Designing a minibinder against an SCP2 domain

A phenylalanine is the lone aromatic residue at this site, set among methionines, leucines and polar neighbours. It belongs to the target, an SCP2 domain-containing protein from unclassified Chloroflexota, and the sequence shown may be just one domain of that protein. Every structure and binding effect here comes from computation rather than measurement.

Target: MAEELTIEELMKRMPKAFLPEKAQGVEAVIQFHFTGGEAGDWYAAIAGGACSVDRGRRDNPTLAVTVDEQDWISIIGGKLNAMSAFAEQRLKLKGDLGLAMKMMGYFKL

Starting binder: SRVAAALKSAAEAIEGQSSEELREFRGELSEFIERMEGAEDPEEREDLEILREILKYLEREIERLESQ

In silico complex, binder last:
């Protein structure tokens, strides 16, 4: 089933894809800086076995992600390899990369 | 090379972190690599090679910081 995804749709899906049993005791804020369009800044907050998302910026995020909107959509959709994007500076990460790797397992794709 | 570019990205991403923070990343990276070791897709196996090189780099950086 093909559909055109937006950043808003992807971010709103994060809480639904979240696997609380994989993130027990985890408290983290992931800050997204989306470029190339109008999505702008979003964050995901994990606390108390739940994941929430909202627009805007949080102070002192655990991890910051800077990425073009279309690249992020392609990564989540499986059309762009995340490691390749990271190596090519298309997926820019700053902060707690150990948490970033662990967080990949907190969500079903 | 793809490996060299990935190592540069990793170095930039972890800039300024303590050895304790890097040990946490090493642990998560090791677990991720272990989960990938059964991969048979050629692209995933190439990614795995890059991840192993990042792990080696990380181990060296931890040793350097803890030896100061």
């Amino acid at each position: 089933m093909a559909e055109e995804l937006t950043i808003e749709e992807l971010m709103k899906r994060m809480p639904k894809a979240f696997l609380p049993e994989k993130a027990q005791g985890v408290e983290a804020v992931i800050q997204f800086h989306f470029t190339g369009g109008e999505a702008g800044d979003w964050y995901a907050a994990i606390a108390g076995g739940a994941c929430s998302v909202d627009r805007g910026r949080r102070d002192n995020p655990t991890l910051a992600v800077t990425v073009d909107e279309q690249d992020w959509i392609s990564i989540i959709g499986g059309k762009l390899n995340a490691m390749s994007a990271f190596a090519e500076q298309r997926l820019k990460l700053k902060g707690d990369l150990g948490l970033a790797m662990k967080m990949m397992g907190y969500f079903k794709l | 090379s793809r490996v060299a570019a990935a190592l540069k990205s990793a170095a930039e991403a972890i800039e300024g972190q303590s050895s304790e923070e890097l040990r946490e990343f090493r642990g998560e990276l090791s677990e991720f690599i272990e989960r990938m070791e059964g991969a048979e897709d050629p692209e995933e196996r190439e990614d795995l090679e890059i991840l192993r090189e990042i792990l080696k780099y990380l181990e060296r950086e931890i040793e350097r910081l803890e030896s100061q």

The binder has 68 residues and meets the target with three helices and a loop. Each round makes one mutation in the reference, meaning the best design so far, which at first is the starting binder.

1. Q: L29, in binder helix 2, rests against target M101. What is your call on L29W: keep, cut or indifferent? A: Cut; predicted binding worsens. The tryptophan reaches target M83 and L97 as well as M101, and binder F25 picks up target D96. These added contacts do not explain the decline, though the large ring may fit less comfortably than leucine.

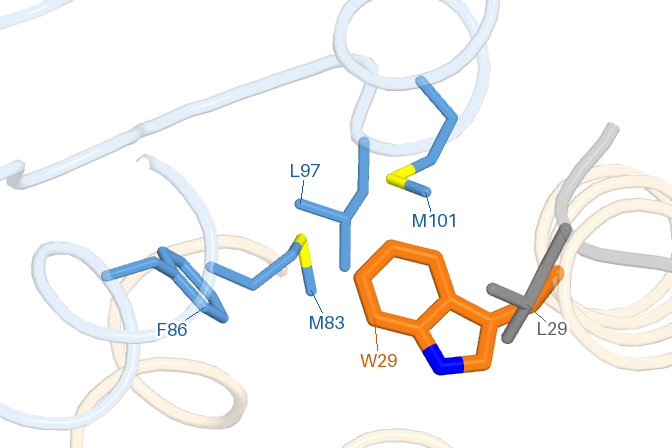
L29W beside target M83, F86, L97 and M101, with the old side chain gray, the new one orange and target residues blue, as in all the close-ups. Here and below, any dashes link polar atoms that lie close in one sampled model; the discussion ignores those that don't recur across predictions.

2. Q: Q17, in a binder loop, hydrogen-bonds to the backbone of target G95. How would you characterise the outcome of Q17K? A: Predicted binding is impaired. The variant cannot be placed reliably on the target, so its contacts are unknown. Glutamine's neutral amide may suit this backbone group better than a long, charged lysine does.

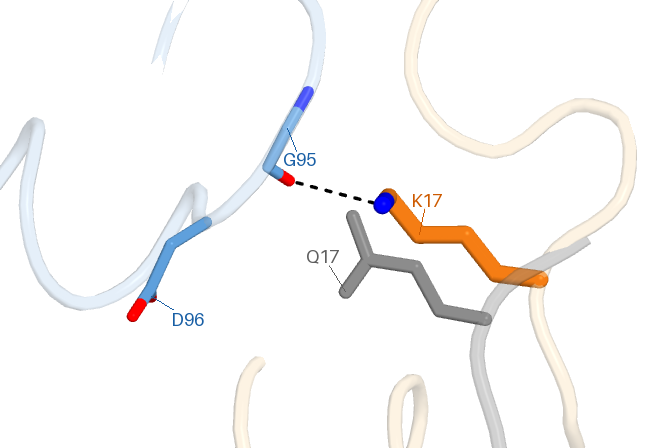
Q17K with target G95 and D96.

3. Q: I50, in binder helix 3, lies against target M83. Does I50K improve on the reference? A: No, predicted binding declines sharply, and no dependable binding arrangement emerges. A likely reason is the cost of pressing a charged group against methionine's nonpolar side chain.

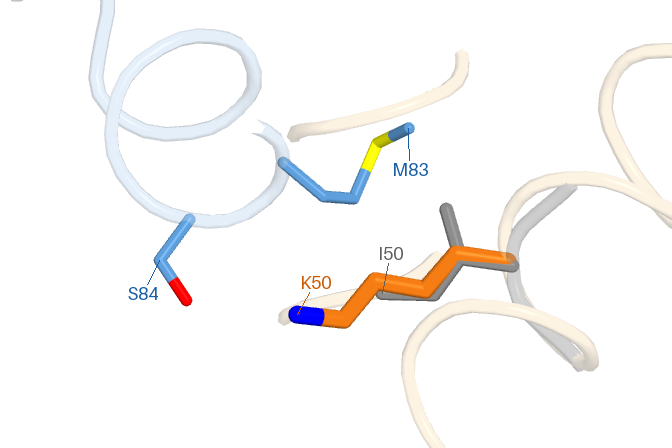
I50K near target M83 and S84, with the variant overlaid on the reference pose.

4. Q: A10, in binder helix 1, only grazes target F86. Is A10M bad news for binding? A: No, it is very good news: predicted binding improves greatly, and this becomes the reference. M10 nestles against target F86 and L97, and binder A13 now meets F86 too. A backbone hydrogen bond to target K94 passes from binder E15 to E12. The flexible, nonpolar methionine probably fills space that alanine leaves empty.

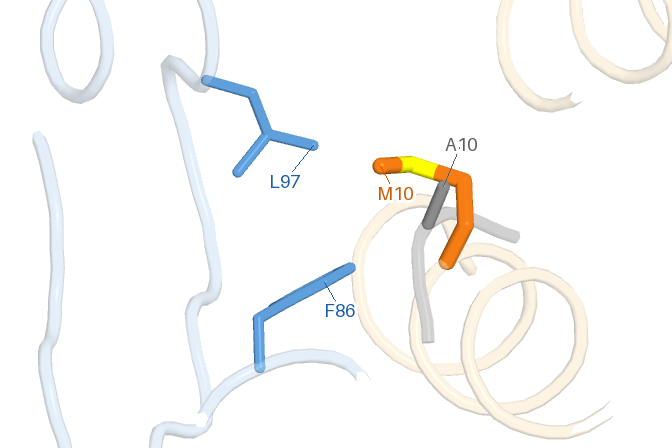
A10M with target F86 and L97.

5. Q: D47, in binder helix 3, hydrogen-bonds to target N81 and touches M83. Should D47E be kept, cut or treated with indifference? A: Cut; predicted binding worsens greatly. E47 hydrogen-bonds to target N81 and S84 but leaves M83. Binder M10 loses target L97, binder L29 loses target M101, and binder E12 loses its backbone bond to target K94. One extra methylene seems enough to disturb packing across the interface.

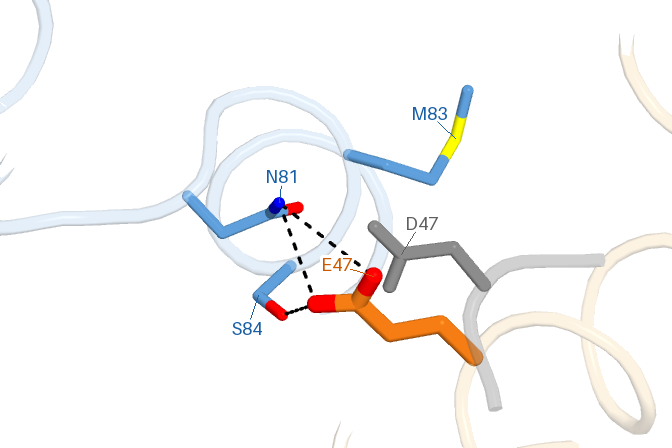
D47E with target N81, M83 and S84.

6. Q: E12, in binder helix 1, makes a backbone hydrogen bond to target K94. What is the binding outcome of E12K? A: Predicted binding improves, and the new reference carries both A10M and E12K. K12 lies against target Q89, without the bond to K94. No salt bridge appears, so the contacts explain little; lysine's long hydrocarbon stem may simply make a useful surface for Q89.

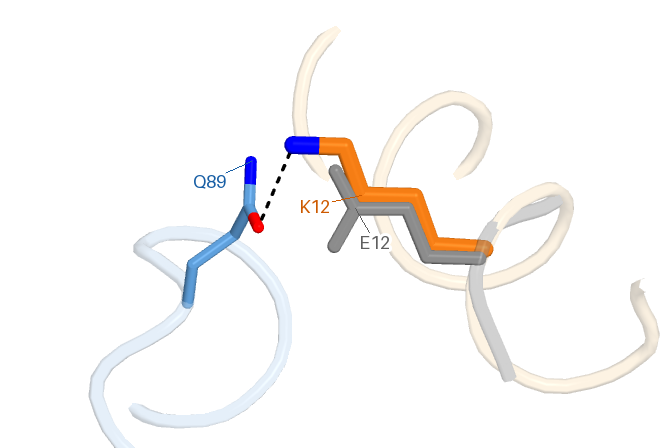
E12K with target Q89.

7. Q: Binder I50 still sits against target M83. Compared with the reference, does I50L bind better? A: No, predicted binding is on a par, and the reference keeps its isoleucine. L50 makes the same contact with M83. The two side chains match in size and nonpolar character, and their different branching appears to matter little here.

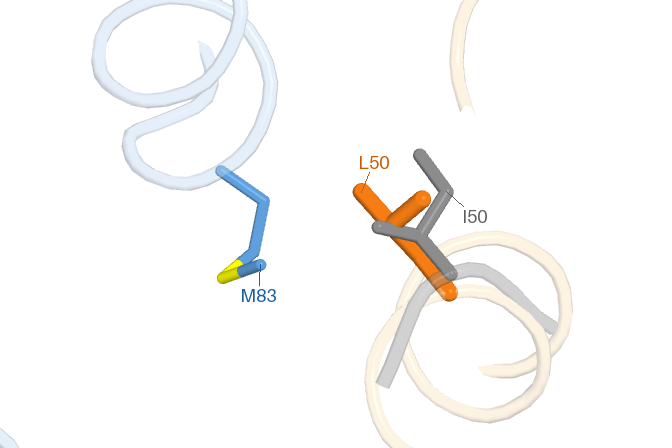
I50L with target M83.

8. Q: A13, in binder helix 1, touches target F86. Does A13Q spell trouble for binding? A: Yes, predicted binding suffers badly, and the variant's position on the target is uncertain. Alanine probably lets the helix approach the aromatic ring closely, leaving little room for a longer, polar side chain.

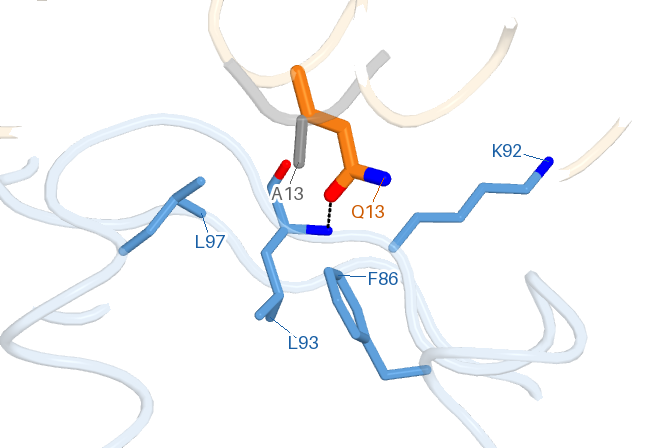
A13Q among target F86, K92, L93 and L97.

9. Q: L51, in binder helix 3, also contacts target M83. Is L51G one to keep, one to cut or neither? A: Cut; predicted binding is much worse. G51 has no consistent contact with the target, and binder A5 loses its contact with target A87. A new salt bridge from binder R2 to target E88 does not compensate. Glycine removes nonpolar cover from M83 and may also loosen the helix.

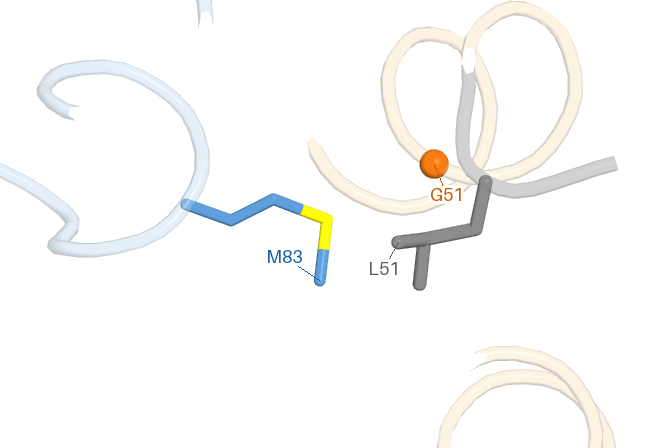
L51G with target M83.

10. Q: A6, in binder helix 1, sits against target A87. How would you describe the effect of A6W? A: Predicted binding is severely impaired. W6 spreads across target M83, F86 and A87, but other contacts disappear: binder R2 with target S84, binder E43 with target N81, and binder I50 with target M83. The ring seems to win its contacts by displacing its neighbours.

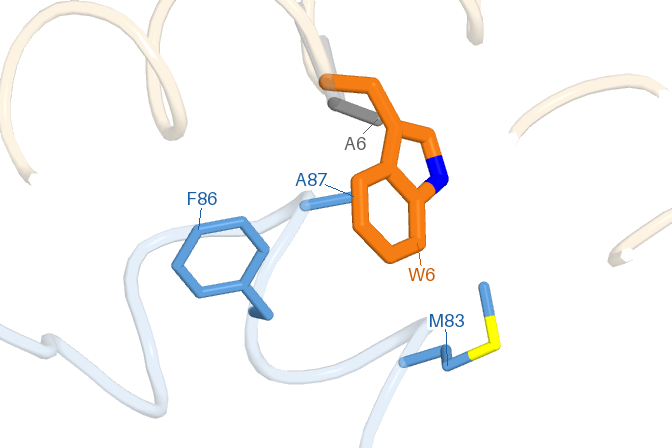
A6W with target M83, F86 and A87.

11. Q: Binder L29 remains in contact with target M101. Does L29Q give better binding than the reference? A: No, predicted binding falls steeply, and the variant has no trustworthy placement. Glutamine is close to leucine in size but polar. Together with L29W, this suggests that the position needs both nonpolar character and moderate bulk.

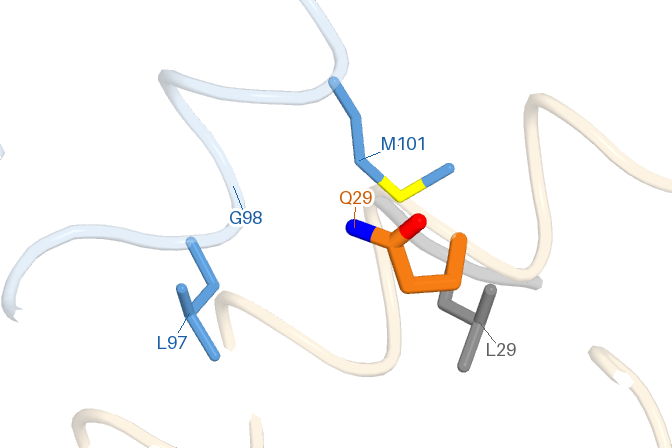
L29Q near target L97, G98 and M101, with the variant overlaid on the reference pose.

12. Q: F32, in binder helix 2, covers target M101 and M104. Is F32E bad news? A: Yes, predicted binding weakens. E32 still touches M101 but no longer meets M104. An aromatic face pairs well with methionine, whereas a carboxylate prefers water, which probably accounts for the loss.

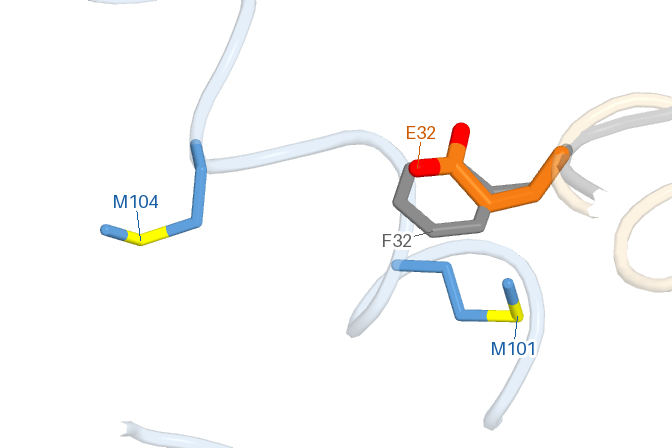
F32E with target M101 and M104.

13. Q: Binder I50 has target M83 as its partner. What is the call on I50W: keep, cut or indifferent? A: Cut; predicted binding worsens greatly. W50 touches target M83, F86 and A87, while binder A5 parts from A87. With leucine tolerated and both lysine and tryptophan disfavoured, the position appears to need a medium-sized aliphatic side chain.

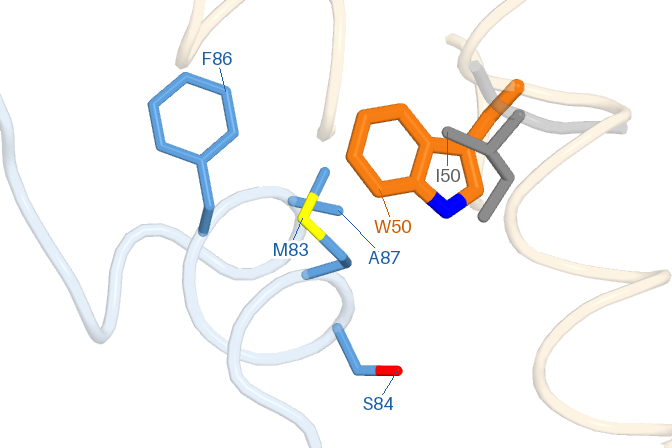
I50W with target M83, S84, F86 and A87.

14. Q: E28, in binder helix 2, contacts target G98 and K102 and forms a salt bridge with the latter. How would you characterise the outcome of E28H? A: Predicted binding is strongly impaired. H28 still touches both residues, but the salt bridge is gone. Histidine carries no negative charge, so the lost attraction to the lysine is the likely cause.

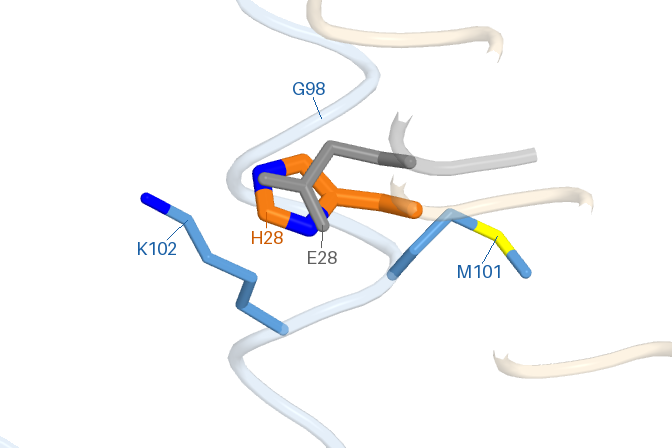
E28H with target G98, M101 and K102.

15. Q: Binder F32 again starts out against target M101 and M104. Does F32N improve on the reference? A: No, predicted binding declines sharply. The binder shifts on the target, and N32 meets target M83 instead. Binder D47 now touches target S84 and E88, the latter a like charge. Binder R2 loses its hydrogen bond to target S84, binder S9 loses its bond to the target F86 backbone, and binder A5 leaves target A87. As with F32E, a smaller, polar side chain seems a poor substitute for the ring.

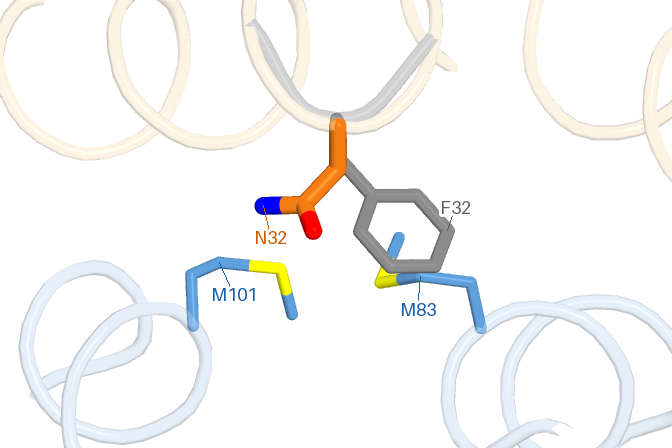
F32N with target M83 and M101, with the reference binder overlaid on the new pose.

16. Q: Binder E28 lies against target G98 and K102, pairing with the lysine's charge. Is E28D bad news for binding? A: No, it is good news: predicted binding improves, and E28D joins A10M and E12K in the reference. D28 keeps the salt bridge and the G98 contact, though it stops packing against K102 and sits near the like-charged target D96. Set beside E28H, this suggests that the negative charge matters. Why the shorter acid does better is not clear from the contacts.

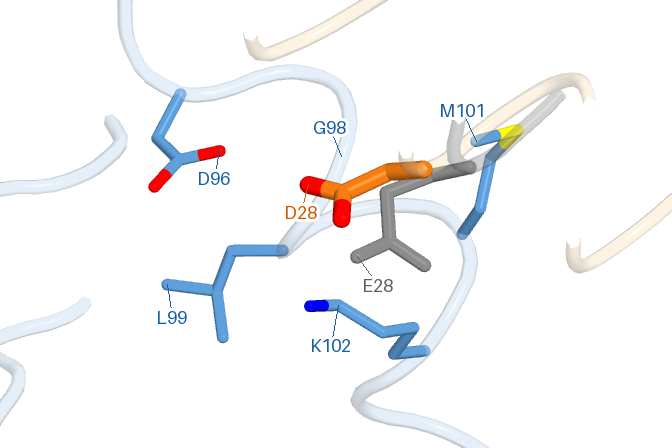
E28D with target D96, G98, L99, M101 and K102.

17. Q: S9, in binder helix 1, touches target F86 and hydrogen-bonds to the backbone of F86 and A87, as well as to Q89. Would you keep S9F, cut it or be indifferent? A: Cut; predicted binding is much worse. F9 lies against the same target residues but makes none of the hydrogen bonds. Binder A13 loses target F86, while binder D28 gains packing against target K102. The small hydroxyl probably anchors the helix in a way that a bulky ring cannot.

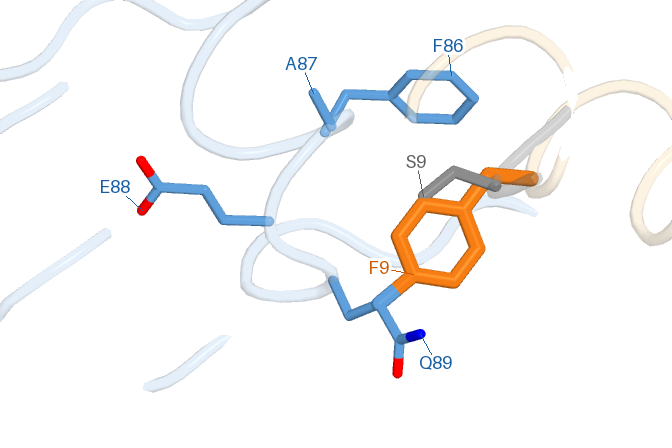
S9F with target F86, A87, E88 and Q89.

The best design overall carries A10M, E12K and E28D. Its predicted binding is far better than that of the starting binder, and its interface is modelled with confidence.

Final binder: SRVAAALKSMAKAIEGQSSEELREFRGDLSEFIERMEGAEDPEEREDLEILREILKYLEREIERLESQ

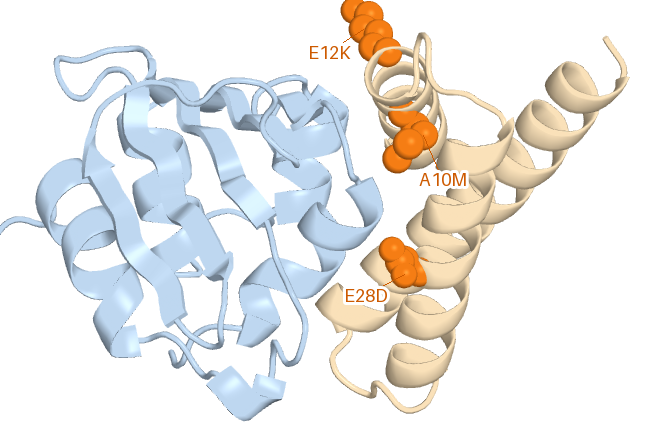
The whole final complex, with the target pale blue, the binder pale orange and the side chains that differ from the start shown as orange spheres.

What does this target want from a binder? The predictions favour well-fitted nonpolar cover for target M83, F86, L97 and M101. Methionine at binder position 10, against F86 and L97, brings the largest predicted gain. Target M83 is best served by isoleucine or leucine at binder position 50 and leucine at 51, and target M101 by leucine at 29 and phenylalanine at 32. Where helix 1 runs close to target F86 and A87, small residues are favoured: alanine at 6 and 13, and a hydrogen-bonding serine at 9.

Around this core, the predictions favour particular polar side chains on the binder: glutamine at 17 for the target G95 backbone, aspartate at 47 for target N81, lysine at 12 beside target Q89, and an acid at 28, preferably aspartate, for target K102. They argue against polar or charged replacements at 13, 29, 32 and 50, glycine at 51, a longer acid at 47 and loss of the charge at 28. They also disfavour large rings at 6, 9, 29 and 50, where predicted binding falls even when the new side chain touches more of the target.